The binder covers a helical face of a DUF4142 domain-containing protein from Sinorhizobium. Nonpolar side chains, including a tryptophan and several leucines, run across this surface, with glutamates and arginines around them.

Target sequence: MRRRHVLCLAAAGALPIWPPLESAVAQEMAADDAERKHARSAMRVGALSLAASRTAENTTSDALLKQFAKWEIAEQEAVSNVLRSMEPYGGTSDGSGPPADAQLETMLDAEGRTALEKLRSLQGPAFDKAYVLLQSDGHKKLLAIHEEYVRSGRDRERRNVARLTRLLIEEHLEHLEMLRIRLG

Starting binder: MIFFRAYRLVFKLYNFYKANGGKLSKSVKKLMKFILRQAKKASKKSKEFKELSEFLDKFIKELKK

Computed backbone of the complex, before any changes:
């Protein structure tokens, strides 16, 4: 084999010094993606919460749970709009309305779609309990997502948004716990 | 109960604002104003709300600067 052919393979075989090369590329992509990962993860979990709350507003006859669903809709819209507006090249400007139901469904993963379908199949007390459990699980996931970004995020402004959103999530988790106890 | 939760949230937001020396970005201020307006709506039904509402109005006005 010619030396030049071996050098071409060695250049392509920067792969033979795998995983150091893969590790360096992964570190760069992780650094670039941290802000996008935070926003995508938060919006995906938030999309399920928003879709579930729209369902609850029209399904539940429990006045306290309906009130929570209304607050959740408004707050998910505000947080989502802020996070989208912080994307470098594609953020939504101030005054954007909430995502349409069709757009929300494109944001859900398979687990989220399954959870939403199951919730929509329920009525009465079974619906109310399932909604509170789904919201509690979602808010715990959101809390972890924002706490991770507060610890490891590089953008001070996004970290401050995550810190504020964490305060809101913590208040909501207390509210959801009272609803859970009330519902038995 | 709603009033006490709203009060605690507003207090935490004010402490966050002070901890940053009142120097917050436009995006952070926008989110804070939204949360404060929601807290104001949640607390409107009590007599104690009047003092909280006056504080909220001053705080929101300061955030608009």
């Amino acid at each position: 084999m010619r030396r030049r052919h071996v050098l071409c393979l060695a250049a392509a075989g920067a792969l033979p010094i795998w995983p150091p090369l893969e590790s360096a590329v992964a570190q760069e992509m992780a650094a670039d993606d941290a802000e996008r990962k935070h926003a995508r993860s938060a919006m995906r979990v938030g999309a399920l919460s928003l879709a579930a709350s729209r369902t609850a507003e029209n399904t539940t006859s429990d006045a306290l749970l309906k009130q929570f669903a209304k607050w959740e809709i408004a707050e998910q819209e505000a947080v989502s709009n802020v996070l989208r507006s912080m994307e470098p090249y594609g953020g939504t400007s101030d005054g954007s309305g909430p995502p349409a139901d069709a757009q929300l469904e494109t944001m859900l993963d398979a687990e989220g779609r399954t959870a939403l379908e199951k919730l929509r199949s329920l009525q009465g007390p079974a619906f109310d309990k399932a909604y509170v459990l789904l919201q509690s699980d979602g808010h715990k996931k959101l809390l972890a997502i924002h706490e991770e970004y507060v610890r490891s995020g590089r953008d001070r402004e996004r970290r401050n948004v995550a810190r504020l959103t964490r305060l809101l999530i913590e208040e909501h988790l207390e509210h959801l716990e009272m609803l859970r106890i009330r519902l038995g | 109960m709603i009033f006490f939760r709203a009060y605690r949230l507003v207090f935490k937001l004010y402490n966050f604002y002070k901890a940053n020396g009142g120097k917050l970005s436009k995006s952070v201020k926008k989110l804070m104003k939204f949360i404060l307006r929601q807290a104001k709506k949640a607390s409107k039904k009590s007599k104690e709300f009047k003092e909280l509402s006056e504080f909220l109005d001053k705080f929101i006005k300061e955030l608009k600067k």

The binder is a 65-residue minibinder that meets the target with two helices and the loop between them. Every structure and binding outcome here is a computed prediction, with no measurement behind it. Each trial is compared with the current lead, the best design so far, which at first is the starting binder.

## Trial 1: Met32Leu and Gln38Ile

On the binder's second helix, Met32 rests against target Leu164 and Gln38 against target Trp71. If we make Met32Leu and Gln38Ile, do we lose affinity?

Prediction: No, the computed affinity rises, and this design becomes the current lead. Leu32 keeps the Leu164 contact, Ile38 lies against target Glu75, and binder Val28 now reaches target Asn160. A nonpolar side chain may suit position 38 better than an amide, though neither swap is tested alone.

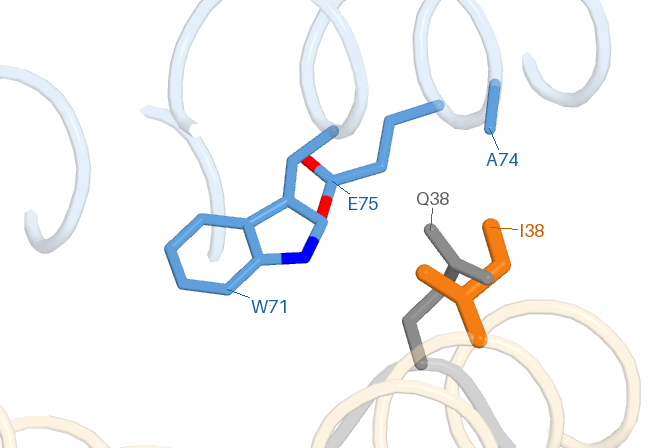
Gln38Ile beside target Trp71, Ala74 and Glu75, with the old side chain in gray, the new one in orange and target residues in blue. Only one of the repeated predictions is pictured each time, with dashes for its possible hydrogen bonds; a bond that most other predictions lack is treated as absent in the text.

## Trial 2: Leu9Ile and Asn20Lys

On the binder's first helix, Leu9 contacts target Leu167, Leu168 and Glu171, while Asn20 only grazes target Asn160. How do Leu9Ile and Asn20Lys alter the way the binder recognises the target?

Prediction: Recognition is about the same, so the current lead stays. Ile9 exchanges Leu167 for target Trp71, apparently a fair trade for a side chain of equal size. Lys20 hydrogen-bonds to Asn160 but brings its positive charge near target Arg163, and the two effects may cancel.

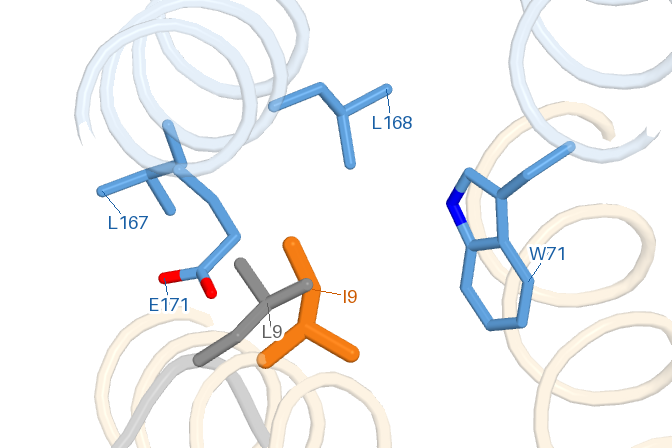
Leu9Ile with target Trp71, Leu167, Leu168 and Glu171.

## Trial 3: Leu31Phe and Leu32Ile

Binder Leu31 nestles among target Ala78, Val79, Val82 and Leu164, and its neighbour Leu32 also touches Leu164. What happens to binding if we go with Leu31Phe and Leu32Ile?

Prediction: Modelled binding gets weaker. Phe31 loses Ala78, Ile32 still meets Leu164, and binder Arg5 loses its salt bridge to target Glu171. The rigid ring may fit this hollow less well than leucine does, although the second swap could share the blame.

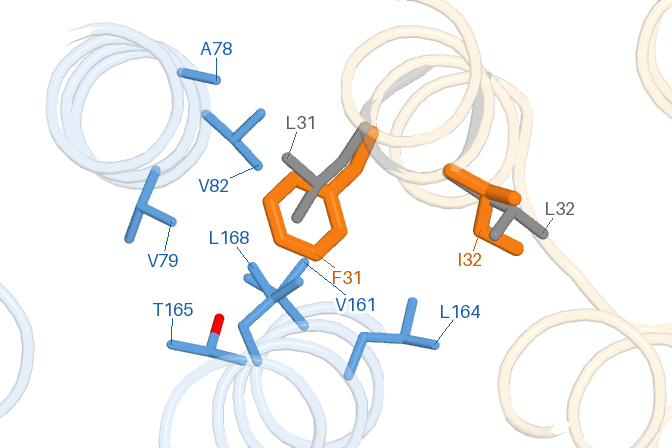
Leu31Phe and Leu32Ile with target Ala78, Val79, Val82 and Leu164.

## Trial 4: Leu9Ala

Binder Leu9 spans target Leu167, Leu168 and Glu171. If we make Leu9Ala, do we lose affinity?

Prediction: Yes, the expected affinity falls steeply. Ala9 touches only Glu171, and binder Arg5 loses its hydrogen bond to target His175. As the only swap, it accounts for the drop. A methyl group probably leaves a gap over the two target leucines that either leucine or isoleucine is large enough to cover.

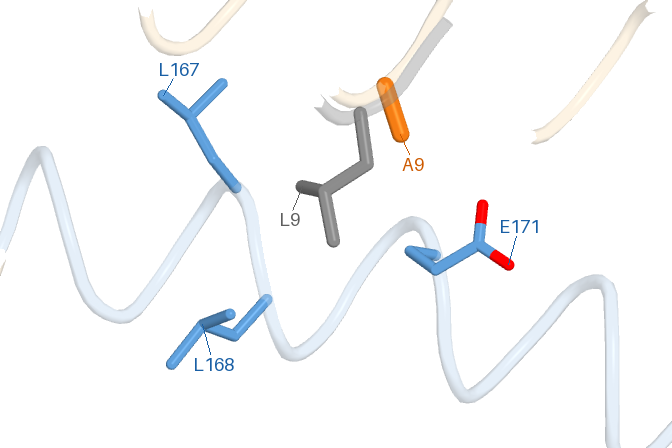
Leu9Ala with target Leu167, Leu168 and Glu171.

## Trial 5: Leu32Phe and Phe34Leu

Binder Leu32 touches target Leu164, and binder Phe34 lies over target Ala78. How do Leu32Phe and Phe34Leu change recognition of the target?

Prediction: Recognition worsens greatly. Both new residues keep the old partners, although on the binder's first helix Arg5 loses its hydrogen bond to target His175 and Phe16 leaves target Asn160. These contacts do not explain so large a decline. Moving the ring from one position to the other may disturb how the helices sit.

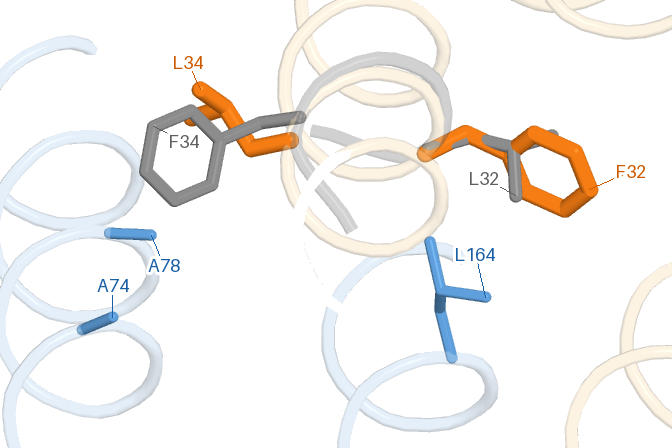
Phe34Leu and Leu32Phe with target Ala74, Ala78 and Leu164.

## Trial 6: Leu32Pro and Ile35His

Binder Leu32 and Ile35 rest on target Leu164 and Leu168, respectively. What happens to binding with Leu32Pro and Ile35His?

Prediction: Binding is expected to weaken. Pro32 has no lasting target contact, and His35 leaves Leu168 to hydrogen-bond with target Glu75. Binder Leu9 and Lys12 also lose target Leu167, though binder Ile2 picks up target Gln67 and Trp71. Proline tends to disrupt helices, and a polar ring is a poor partner for leucine, so either swap could be responsible.

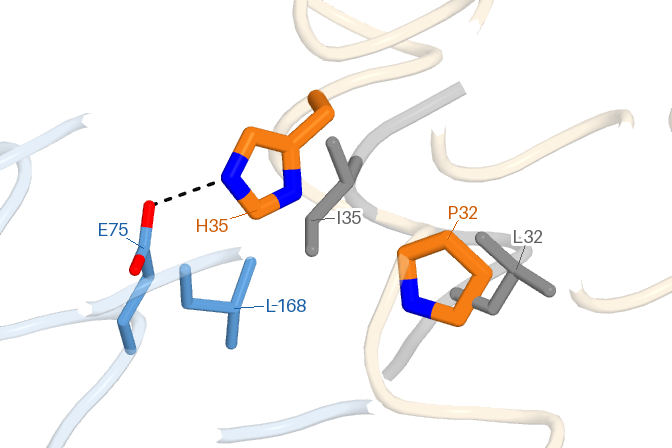
Ile35His and Leu32Pro with target Glu75 and Leu168, the old binder laid onto the new pose.

## Trial 7: Leu13Ala and Leu24Asp

Binder Leu13, on the first helix, just brushes target Leu164 and Leu167, and Leu24, in the loop, brushes target Asn160. If we make Leu13Ala and Leu24Asp, do we lose affinity?

Prediction: Yes, modelled affinity falls. Ala13 still grazes Leu167, Asp24 holds no steady contact, and binder Lys30 gains target Val82. So little direct contact is lost that the cause may lie within the binder, where one or both leucines could help hold its shape.

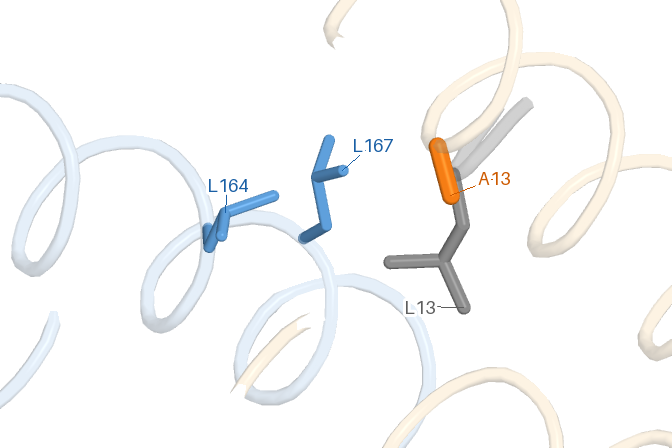
Leu13Ala with target Leu164 and Leu167.

## Trial 8: Ser25Ala

Ser25, in the binder's loop, sits against target Glu157. How does Ser25Ala alter recognition?

Prediction: Recognition is essentially unchanged, and the current lead stays. Ala25 sits against Glu157 too, suggesting that the serine hydroxyl adds little. Elsewhere, binder Asn20 gains a hydrogen bond to target Asn160, while binder Arg5 loses one to target His175.

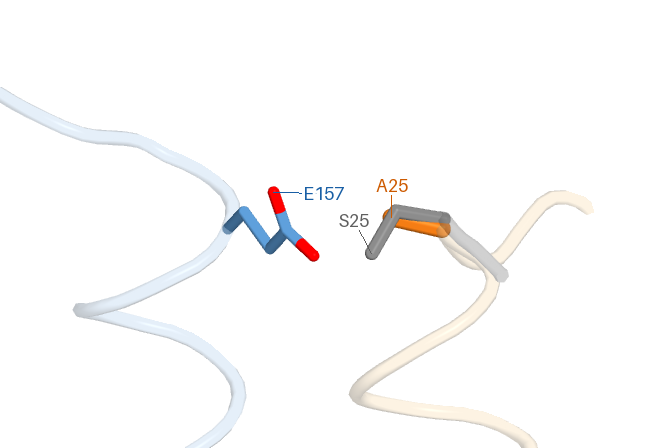
Ser25Ala with target Glu157.

## Trial 9: Arg5His

Arg5, early in the binder's first helix, forms a salt bridge with target Glu171, hydrogen-bonds to target His175 and lies along target Met178. What happens to binding if we go with Arg5His?

Prediction: Computed binding improves, and this design becomes the current lead. His5 hydrogen-bonds to Glu171 and rests on His175. Binder Ile2, Ala6 and Arg8 gain contacts with target Gln67, Trp71 and Glu171, respectively, while binder Leu9, Phe16 and Leu32 each shed one. The compact ring may let this end of the helix settle closer while keeping a polar link to the glutamate.

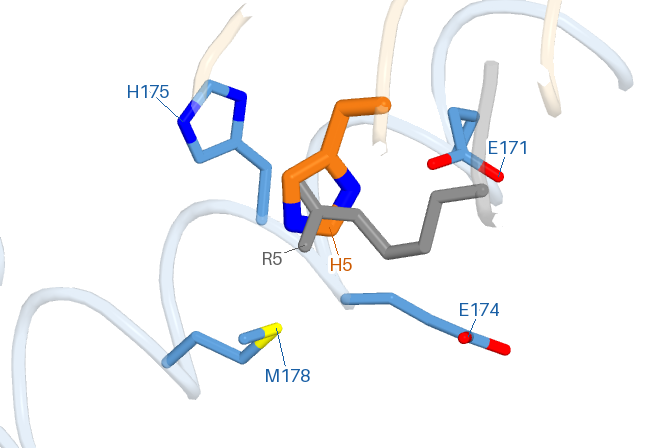
Arg5His with target Glu171, Glu174, His175 and Met178.

## Trial 10: Ser25Asp and Ser27Tyr

Binder Ser25 touches target Glu157. Ser27, at the start of the second helix, touches target Met86 and hydrogen-bonds to Glu157 through both side chain and backbone. If we make Ser25Asp and Ser27Tyr, do we lose affinity?

Prediction: No, we gain affinity in the model, and both swaps enter the current lead. Asp25 forms a salt bridge with target Arg156 and a hydrogen bond with target Asn160. Tyr27 keeps the backbone link to Glu157, lies across target Ser85 and Met86, and hydrogen-bonds to the Ser85 backbone. Binder Lys26 and Lys30 add hydrogen bonds to Glu157 and Ser85, respectively. This network probably secures the loop end, but the credit cannot be divided between the swaps.

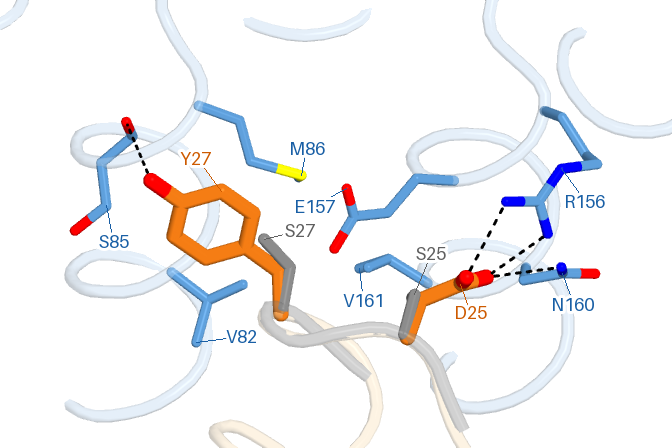
Ser27Tyr and Ser25Asp with target Ser85, Met86, Arg156, Glu157 and Asn160.

## Trial 11: His5Ile and Asp25Glu

Binder His5 hydrogen-bonds to target Glu171, and binder Asp25 engages target Arg156, Glu157 and Asn160. How do His5Ile and Asp25Glu alter the way the binder recognises the target?

Prediction: Recognition becomes much worse. Ile5 touches Glu171 and target His175, but its side chain cannot hydrogen-bond. Glu25 keeps its charge yet finds no stable partner, and binder Lys26 and Tyr27 lose their backbone bonds to Glu157. The longer acid may unsettle the loop, but with both ends of the interface altered, neither swap can be singled out.

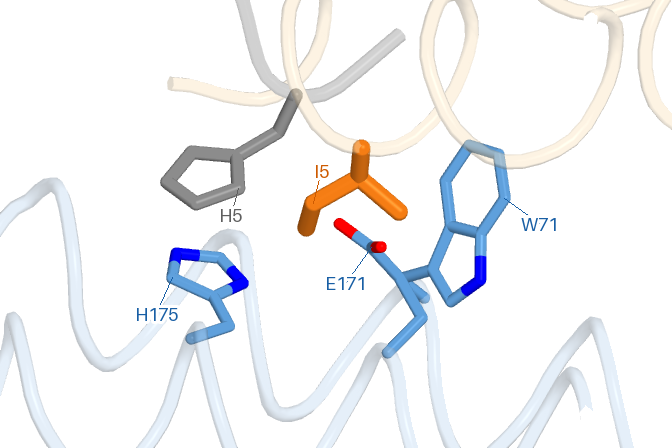
His5Ile with target Trp71, Glu171 and His175, the old binder laid onto the new pose.

## Trial 12: His5Arg and Asn20Leu

Binder His5 bonds to target Glu171 and touches target Glu174 and His175, while binder Asn20 has no consistent partner. What happens to binding if we go with His5Arg and Asn20Leu?

Prediction: Very little; modelled binding is roughly unchanged, and the current lead keeps His5. Arg5 recovers its salt bridge, but the contacts that binder Ile2, Ala6 and Arg8 gained in trial 9 disappear. Leu20 and binder Phe16 now touch target Asn160. That added packing may offset the return to arginine, or histidine's advantage may be smaller with the new loop.

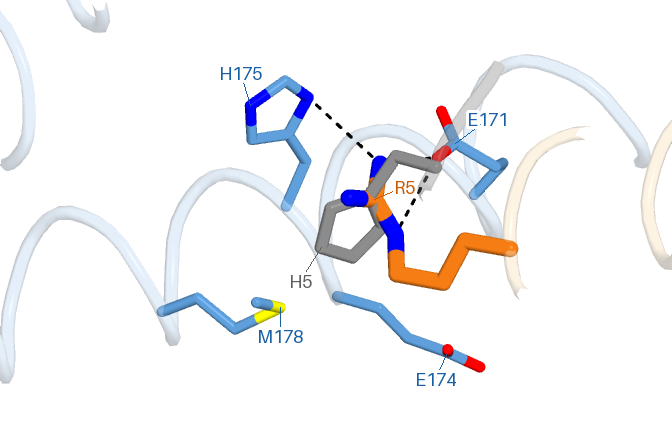
His5Arg with target Glu171, Glu174, His175 and Met178.

## Trial 13: Ala6Met

Ala6, on the binder's first helix, touches target Trp71. If we make Ala6Met, do we lose affinity?

Prediction: No, the expected affinity holds about level, and the current lead keeps alanine. Met6 touches the same tryptophan and finds no further partner. There seems to be room for a longer, flexible side chain here, but no reward for it.

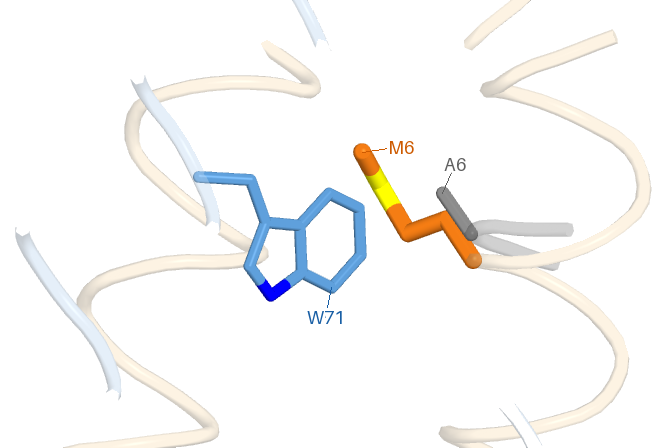
Ala6Met with target Trp71.

## Trial 14: Asn15Asp and Ile35Val

Binder Asn15, on the first helix, makes no regular contact with the target, whereas Ile35 meets target Glu75 and Leu168. How do Asn15Asp and Ile35Val affect recognition?

Prediction: Recognition stays much the same, and neither swap is carried forward. Asp15 also lacks a partner, Val35 keeps Leu168 but lets go of Glu75, and binder Met1 slips off target Met178. Nonpolar cover for Leu168 appears to be the more useful job at position 35.

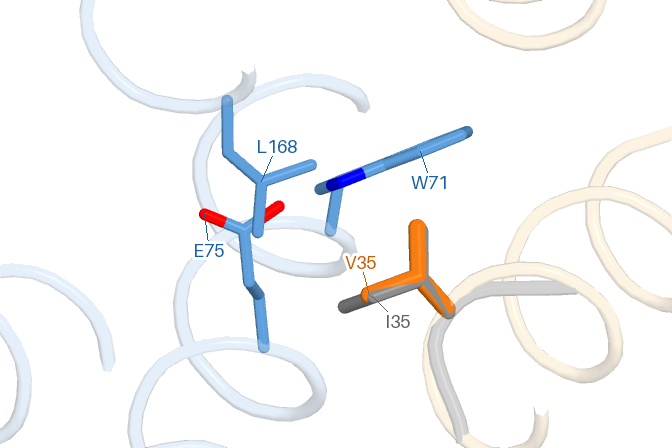
Ile35Val with target Trp71, Glu75 and Leu168.

## Trial 15: Phe16Glu and Leu32Trp

Binder Phe16 lies across target Arg163, Leu164 and Leu167, while Leu32 now only skims Leu164. What happens to binding with Phe16Glu and Leu32Trp?

Prediction: Computed binding gets far weaker. Glu16 retains only Leu167 and forms no salt bridge with Arg163. Trp32, for all its size, still only skims Leu164, and binder Ala39 loses target Trp71 as binder Ile2 gains it. Replacing a ring with a charge over nonpolar surface is probably costly, and the new tryptophan may also crowd the binder.

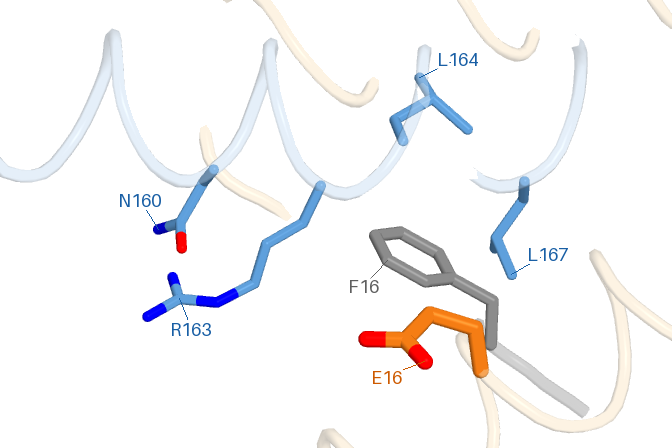
Phe16Glu with target Asn160, Arg163, Leu164 and Leu167.

## Trial 16: Arg8Leu and Tyr27Phe

Binder Arg8, on the first helix, forms salt bridges with target Glu171 and Glu174. Binder Tyr27 hydrogen-bonds to the backbone of target Ser85. If we make Arg8Leu and Tyr27Phe, do we lose affinity?

Prediction: Yes, modelled affinity drops sharply. The binder can no longer be placed reliably, so its new contacts are unknown. Leucine lacks the charge for the salt bridges and phenylalanine lacks the hydroxyl for the hydrogen bond, and either loss could matter.

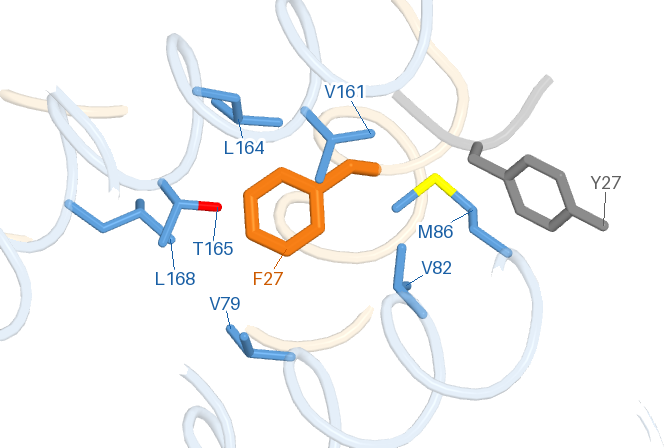
Tyr27Phe with target Val82, Met86 and Val161, the variant laid onto the earlier design's pose.

## Trial 17: Lys30Asn and Leu31Glu

On the binder's second helix, Lys30 hydrogen-bonds to target Asn81 and Ser85, and Leu31 fills the hollow formed by target Ala78, Val79, Val82 and Leu164. How do Lys30Asn and Leu31Glu alter recognition?

Prediction: Recognition worsens severely, and no dependable bound arrangement emerges. Glutamate would have to bury a charge among nonpolar side chains, which is a likely cause. The shorter asparagine may also fall short of lysine's partners.

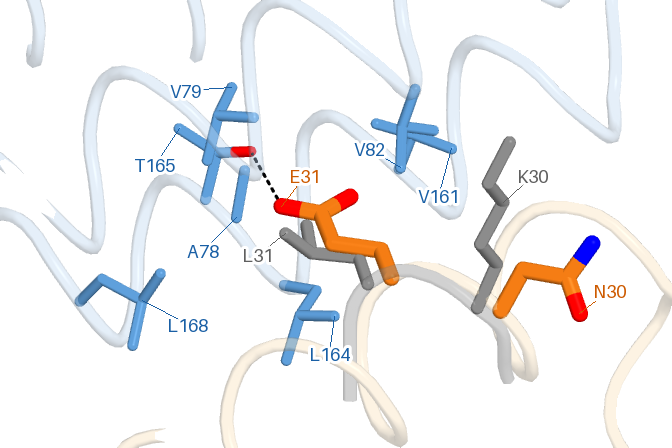
Leu31Glu and Lys30Asn with target Ala78, Val79, Val82 and Leu164.

## Trial 18: Val28Tyr and Phe34Leu

Val28, on the binder's second helix, fits against target Asn160 and Val161, and Phe34 covers target Ala78, Asn81 and Val82. What happens to binding if we go with Val28Tyr and Phe34Leu?

Prediction: Binding is expected to be much weaker, and the binder's position is too uncertain to read contacts from. Tyrosine may be too large for valine's space. Phe34Leu also appears in the steep decline of trial 5, which casts suspicion on losing the ring, though that swap is never tested alone.

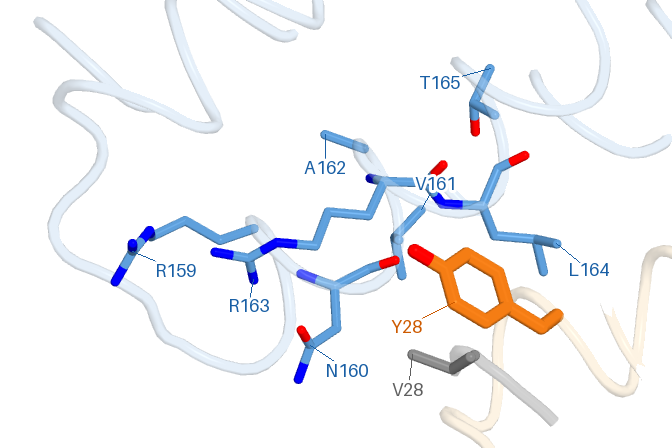
Val28Tyr with target Asn160, Val161 and Leu164, the variant laid onto the earlier design's pose.

## The final design

The best design overall is the one from trial 10, carrying Arg5His, Ser25Asp, Ser27Tyr, Met32Leu and Gln38Ile. It is predicted to bind far better than the starting binder, and its interface is modelled with confidence.

Final binder: MIFFHAYRLVFKLYNFYKANGGKLDKYVKKLLKFILRIAKKASKKSKEFKELSEFLDKFIKELKK

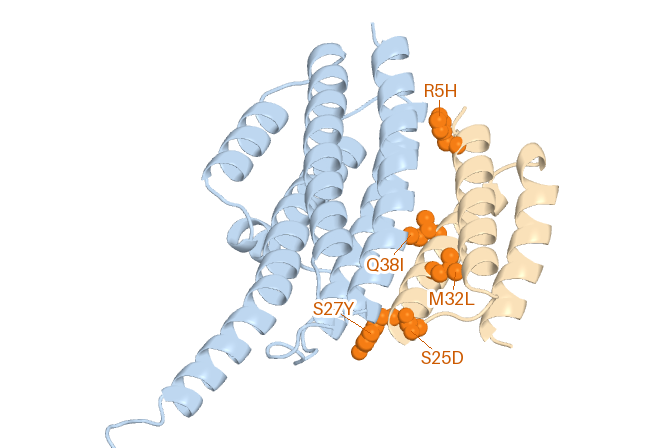
The whole final complex, with the target in pale blue, the binder in pale orange and the side chains that differ from the start as orange spheres.

## What this target wants

In the centre, the predictions favor nonpolar side chains of matching size. The clearest case is binder position 9, where leucine or isoleucine covers target Leu168 and alanine is too small. Paired swaps also point to Phe16 over target Leu164 and Leu167, Leu31 against target Val79 and Val82, Phe34 over target Ala78, isoleucine or valine at binder position 35, and Ile38 beside target Trp71.

At the ends, the predictions favor well-placed polar groups. Binder His5 and Arg8 face target Glu171 and Glu174, with histidine outperforming arginine at position 5 when that swap is made alone. Around the loop, binder Asp25 pairs with target Arg156, while binder Tyr27 and Lys30 bond to target Ser85.

Extra length at binder position 6 brings no predicted gain. Though mostly on the evidence of paired swaps, the predictions favor avoiding charges at binder positions 16 and 31, large rings at 28, 31 and 32, proline in the second helix and a longer acid at 25. They also favor keeping binder Leu13 and Leu24, even though both make little contact with the target.